# A minibinder against a pilus assembly chaperone domain

The target is a pili assembly chaperone N-terminal domain-containing protein from Enterobacteriaceae.

Target sequence: MQAWIDDGDTSLPPEKIQVPFMLTPPVAKIGANSGQQVKIKIMPNKLPTNKESIFYLNVLDIPPNSPEQEGKNALKFAMQNRIKLFYRPAGIAPVNKATFKKLLVNRSGNGLVIKNDSANWVTISDVKANNVKVNYETIMIAPLESQSVNVKSNNANNLASDHYR

Starting binder: MKKIKKIVIEGKEMTAFIKDNILYFTLDGQEFRLIPLGKARILRVTKERNEEGRITKLTVEVEIEQ

This is the structural model for those sequences.
């Protein structure tokens, strides 16, 4: 088993990712994998105190020296076996009904832009217009950030009124 | 085929509980939650204590499907 933690930026190789965690065994290209376990230790850090932080634990369970472990194939398998790890600073409440009232929905062309005006990461499974789901995929929006959403075109006219309820 | 993986978390003083396939834990005063994606499931968390009764090690067993 090979495991590493990233912050959602998949443009870097695992060994170059800078996160406040140390894993044992460390990320490496290795021979026979005898371990079914990974140890995680948090290091001293300067994570934001006014919003949640997200990290991803990746688990690659492929035989050593297999073709699937080389190049882009190893990254594809790791992306399929992710575990989210959220850090919530003191003074930030867990996600609740009031959090969803802080989502600001606006039209942008044939789609939507959703601003998350809260300190939490927010996951939206359904965006509905006239009680019909219009989003293609589940939406994750970082604290205090916006996300563009592609919607099914024949329902775009009624979207803004349903999201605040 | 389902496989069990262990995630070990060590600290000086920790808490942990499982609810709705989410591990909620504190690590030396910092709050975290761990959420498996897909069909992965958290089976149990095992707690090891020091001589003062403080939890210093969590072993989290996660079932993944491959």
């Amino acid at each position: 088993m090979q495991a590493w933690i990233d912050d959602g930026d998949t443009s870097l190789p695992p060994e170059k990712i800078q996160v406040p965690f140390m894993l044992t065994p460390p990320v490496a290209k290795i021979g026979a994998n005898s371990g079914q376990q990974v140890k995680i230790k948090i290091m001293p850090n300067k994570l934001p105190t006014n919003k949640e932080s997200i990290f991803y634990l990746n688990v690659l369970d492929i035989p050593p020296n297999s073709p699937e472990q080389e190049g882009k194939n190893a990254l594809k398998f790791a992306m399929q076996n992710r575990i989210k790890l959220f850090y919530r600073p003191a003074g930030i409440a867990p996600v609740n009904k009031a959090t969803f009232k802080k989502l600001l929905v606006n039209r942008s062309g044939n789609g939507l832009v959703i601003k998350n005006d809260s300190a939490n990461w927010v996951t939206i499974s359904d965006v509905k217009a006239n009680n019909v789901k219009v989003n293609y995929e589940t939406i994750m929006i970082a604290p205090l950030e916006s996300q563009s959403v592609n919607v099914k075109s024949n329902n775009a006219n009624n979207l803004a009124s349903d999201h605040y309820r | 085929m389902k496989k069990i993986k262990k995630i070990v978390i060590e600290g000086k003083e920790m808490t942990a509980f499982i609810k709705d396939n989410i591990l909620y834990f504190t690590l030396d005063g910092q709050e975290f939650r761990l959420i498996p994606l897909g069909k992965a499931r958290i089976l149990r968390v095992t707690k090891e204590r020091n001589e003062e009764g403080r939890i210093t090690k969590l072993t989290v067993e996660v079932e993944i499907e491959q």

Nothing here is measured in a laboratory: the structures are computed, and so is the effect of every change.

The 66-residue binder pairs with two stretches of target backbone. Its first strand hydrogen-bonds to target Q36, V38 and I40, while its fourth strand and the following loop bond to target R82, K84, F86 and R88. Binder I7, F25, L27, F32 and L34 cover hydrophobic side chains, and binder K3, K5, E10, E31 and R33 form salt bridges. Each round edits the reference, the best design so far.

1. With I9→L and R33→I, the predicted interaction loses a great deal of strength against the reference. No reliable pose emerges. In the reference, binder I9 only grazes target I40, whereas R33 lies on target F86 and forms a salt bridge with target E52. Isoleucine cannot make that bridge, but either edit could be responsible.

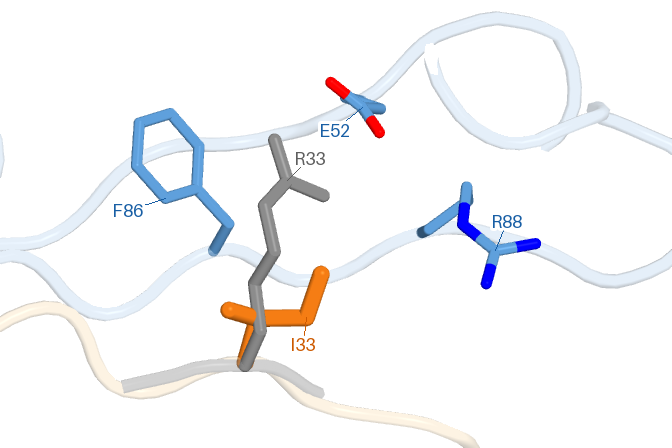
R33→I, overlaid on the earlier pose near target E52, F86 and R88, with the old side chain gray, the new one orange and target residues blue. Dashes in these pictures mark polar contacts in a single prediction; the discussion ignores those that don't recur across predictions.

2. The binder carrying L34→F, L37→Q and Q66→V is predicted to outperform the reference, and replaces it. Binder F34 still rests on target I83, and the loop glutamine keeps leucine's contacts with target R82 and K84, charged neighbours that may suit a polar residue. Binder V66 sits closer against target D61, and binder Q30 gains a hydrogen bond to target Y87. No edit can be credited alone.

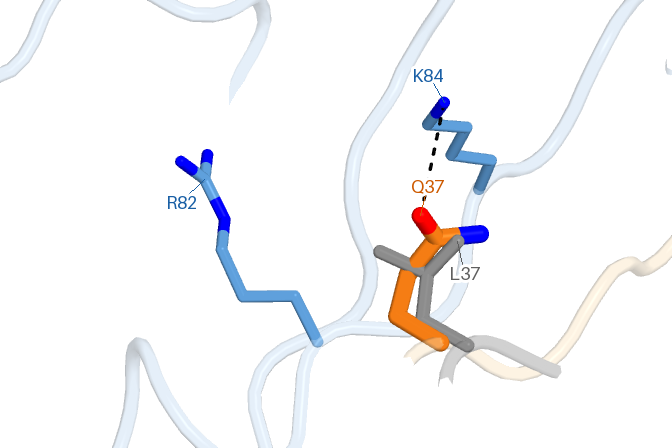
L37→Q beside target R82 and K84.

3. In the variant with E10→Q, L27→M, F34→Y and Q37→R, the modelled hold is far weaker. No dependable pose is found. Neutralizing binder E10 removes the charge that pairs with target K39, and arginine at 37 would face the positive target R82 and K84. The other edits alter hydrophobic contacts with target I42 and I83.

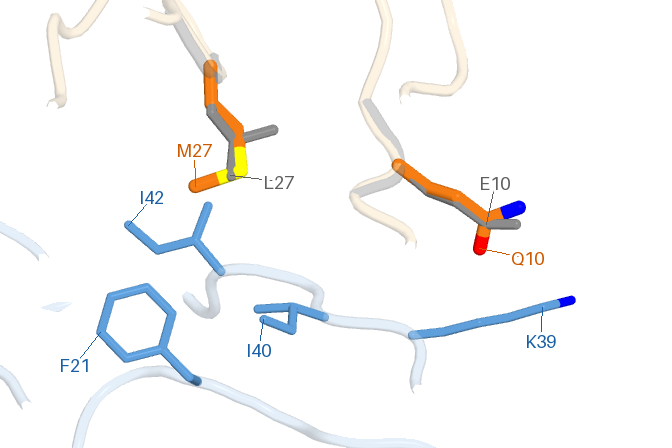
E10→Q and L27→M, overlaid on the earlier pose near target F21, K39, I40 and I42.

4. After R33→V and F34→L, the binder is expected to hold much more loosely than the reference. Binder V33 keeps the backbone bond to target F86 but loses the packing there and the bridge to target E52. Binder L34 touches target I83 and L85, and the bond from binder Q30 to target Y87 disappears. These changes do not settle the cause.

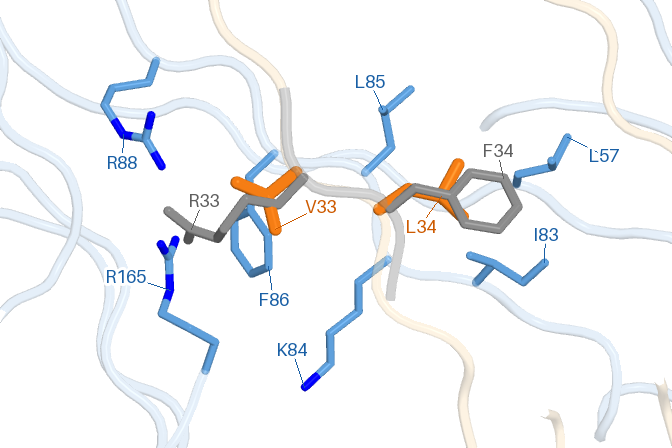
R33→V and F34→L among target I83, K84, L85, F86 and R88.

5. Given K3→F, K5→L, R33→V and V66→Q, the binder is predicted to bind more readily and becomes the reference. Binder F3 lies against target D61. Binder L5 gives up a bridge to that aspartate and a hydrogen bond to target Q36, but adds target V38 to its contact with V59, a plausible hydrophobic fit. Binder Q66 meets target M79. This time binder V33 packs against target F86, so the bridge to target E52 appears dispensable in this setting.

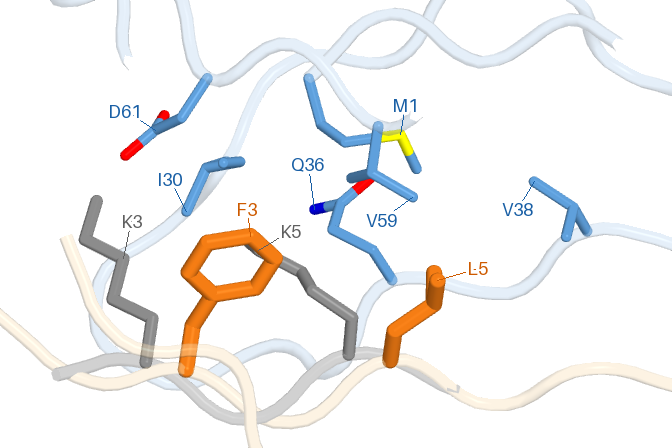
K5→L and K3→F near target M1, Q36, V38, V59 and D61.

6. With I4→K, I7→F, E10→T and Q37→H, the computed interaction loses strength. Binder K4 reaches target S34, and the larger F7 extends to target I83. However, binder T10 loses the bridge to target K39 and H37 only brushes target R82. Those losses may outweigh the added packing.

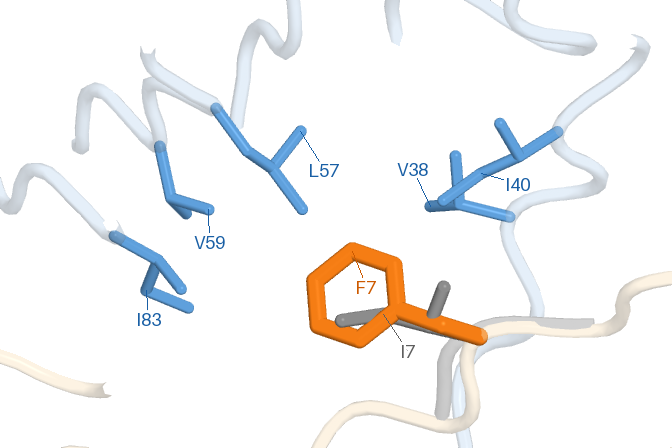
I7→F among target V38, I40, L57, V59 and I83.

7. The binder carrying L27→A and V62→K falls far short of the reference in predicted binding. Alanine scarcely reaches target I42, probably leaving that hydrophobic surface poorly covered. Binder K62, in the sixth strand, hydrogen-bonds to target N81 and contacts I83, but the bridge from binder E10 to target K39 is lost.

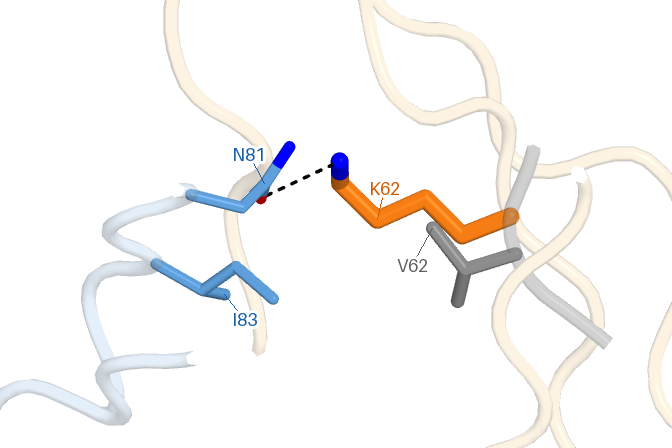
V62→K beside target N81 and I83.

8. In the K6→Y, E31→M variant, the predicted hold is much weaker. Both positions keep their backbone bonds, and the tyrosine adds contact with target G35. Methionine lies along target R88 but cannot pair with its charge, which makes the lost salt bridge a likely contributor.

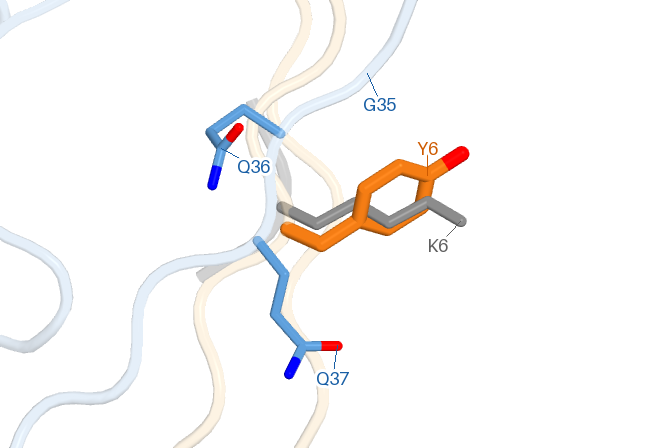
K6→Y beside target G35, Q36 and Q37.

9. After E31→R, P36→Q and E65→T, the modelled binder holds far more loosely. Binder positions 36 and 65 make only glancing contacts before and after. Binder R31 finds hydrogen bonds to the backbone of target R88, P89 and I92, yet replaces an opposite charge beside R88 with a like one. The new bonds apparently do not compensate.

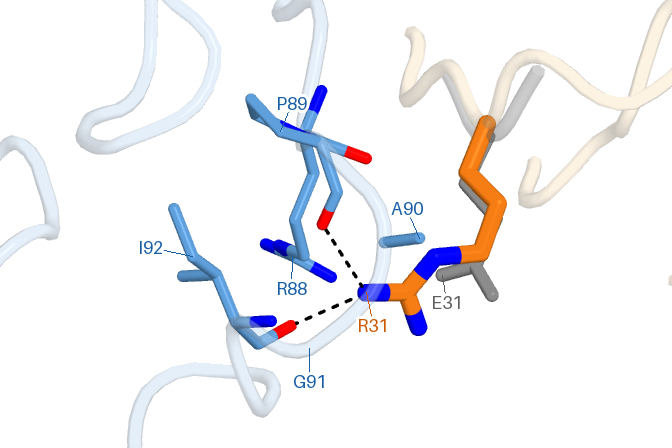
E31→R near target R88, P89 and I92.

10. Given L5→K, V33→K and Q66→E, the binder is expected to bind much less readily. Its pose is uncertain. All three edits add charge where the reference uses neutral side chains, against target V38 and V59, F86, and M79 respectively. The starting design accommodates lysine at 5, so the combination may matter most.

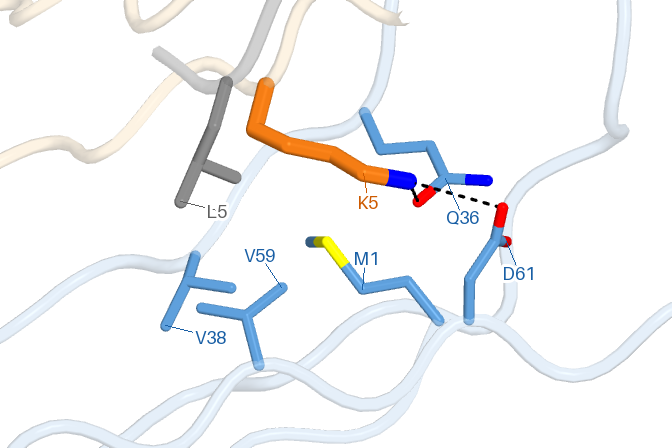
L5→K near target M1, Q36, V38, V59 and D61.

11. With L5→Y, K6→D, E10→K and F32→Y, the predicted interaction weakens sharply. No convincing pose remains. Besides the bulk added at 5 and the charge reversed at 6, binder K10 would face the like-charged target K39. Binder Y32 would bring a hydroxyl into the largely nonpolar pocket of target F21, I42, L85 and Y87.

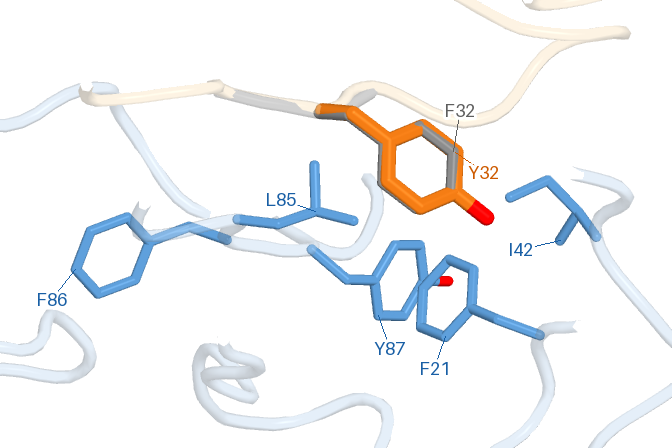
F32→Y, overlaid on the earlier pose near target F21, I42, L85 and Y87.

12. The binder carrying F3→A, K6→R and I7→F is predicted to underperform the reference by a wide margin. It cannot be placed reliably. Alanine removes the ring that meets target D61, and arginine changes the side chain against target Q37. Phenylalanine at 7 features in a second loss, suggesting that the space beside target I40 and L57 suits isoleucine better.

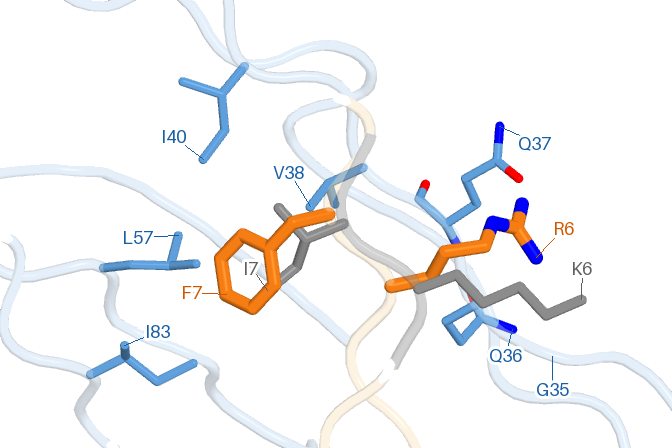
K6→R and I7→F, overlaid on the earlier pose near target Q37, V38, I40 and L57.

13. In the variant with I4→V, E10→K and E31→Q, the computed hold is far weaker. Again the pose is unresolved. Binder I4 has little contact to lose, so the likelier cause is removing both glutamates that pair with target K39 and R88.

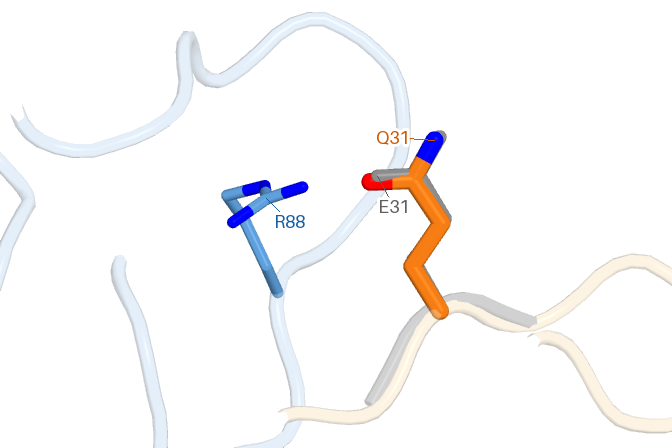
E31→Q, overlaid on the earlier pose beside target R88.

14. After F3→K, F32→L, Q37→Y and Q66→E, the binder is predicted to hold much more loosely. There is no trustworthy pose. Leucine may underfill the pocket occupied by binder F32, and tyrosine may crowd target R82 and K84, but the four edits cannot be separated.

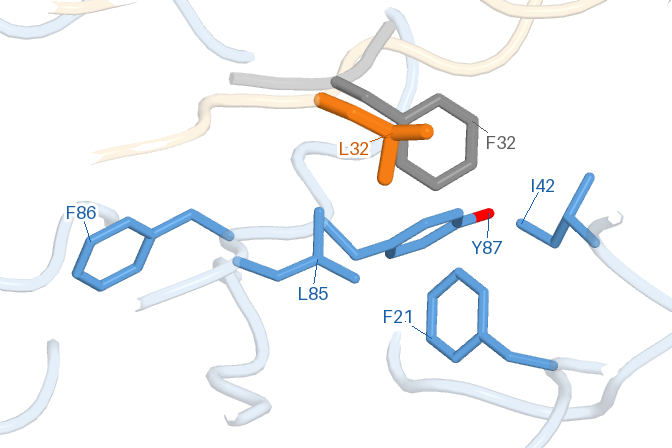
F32→L among target F21, I42, L85 and Y87.

15. Given F3→K and F34→L, the binder is expected to bind about as before, and the reference stays. Binder K3 forms a salt bridge with target D61 and touches target I30, while binder L34 keeps the contact with target I83. Both positions seem to allow some latitude.

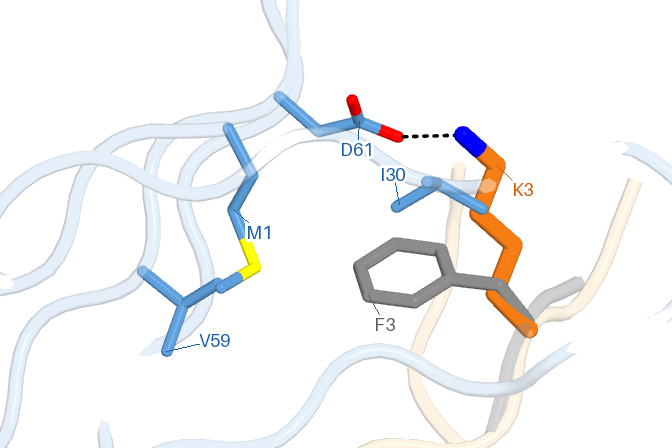
F3→K near target M1, I30, V59 and D61.

16. With F25→Y and F34→L, the predicted interaction gains strength, and this variant becomes the reference. Binder Y25, in the third strand, still meets target L85, and L34 still meets target I83. Binder I9 now packs against target I40, while binder L27 and Q66 leave target I42 and M79. Round 15 hints that the tyrosine matters more, though neither edit is tested alone and the contacts offer no clear explanation.

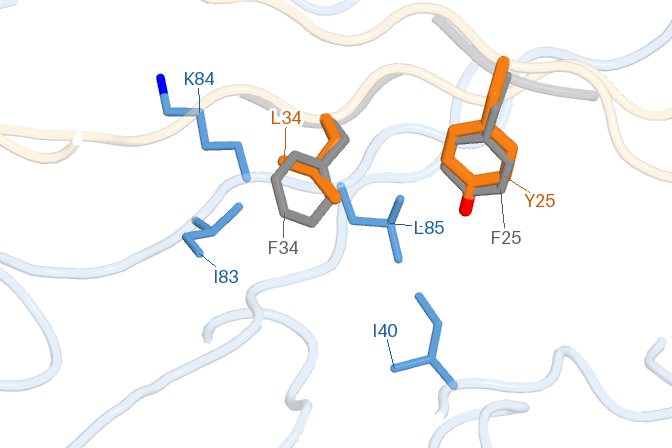
F34→L and F25→Y near target I40, I83, K84 and L85.

17. The binder carrying I7→L, I35→T and Q66→D does far worse than the reference in predicted binding. The pose shifts. Binder L7 leaves target I40 and L57, T35 loses the backbone bond to target K84 and the packing on F86 and R165, and D66 loses a hydrogen bond to the backbone of target D61. Both isoleucines may help seat their strands.

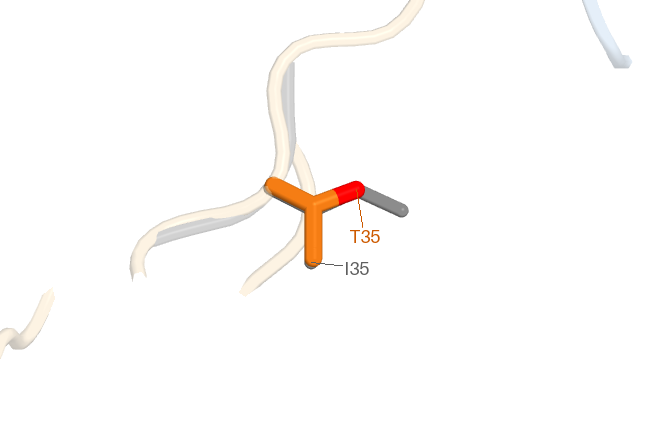
I35→T, with the old binder overlaid on the new pose and no target residue close enough to draw.

The best design overall comes from round 16. It differs from the start by K3→F, K5→L, F25→Y, R33→V and L37→Q, and is predicted to bind far better, with a confidently modelled interface.

Final binder: MKFILKIVIEGKEMTAFIKDNILYYTLDGQEFVLIPQGKARILRVTKERNEEGRITKLTVEVEIEQ

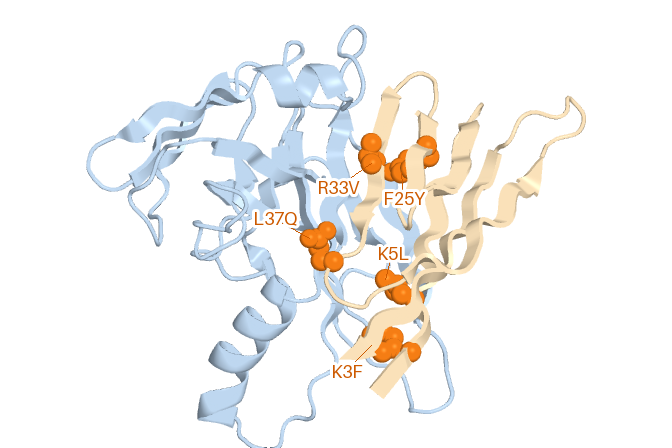
The final complex, with the target pale blue, the binder pale orange and side chains that differ from the start as orange spheres.

Against this target, the predictions favor two binder strands paired with target backbone, one along Q36 to I40 and the other along R82 to R88. They favor hydrophobic side chains on those strands: leucine at 5 against target V38, isoleucine at 7 against I40 and L57, phenylalanine at 32 among F21, I42, L85 and Y87, and isoleucine at 35 against F86. Binder position 34 takes leucine or phenylalanine over target I83. The best design also has tyrosine at 25 over target L85, valine at 33 over F86, and glutamine at 37 beside R82 and K84.

The favored charges are glutamates at binder positions 10 and 31, facing target K39 and R88. Every variant replacing either is predicted to bind worse, whereas the bridges to target D61 and E52 can be given up. The predictions discourage neutralizing or reversing those glutamates, replacing binder K6, I7, L27, F32 or I35, and placing an acid at 66. Because edits always come in groups, these preferences are inferences from patterns rather than isolated effects.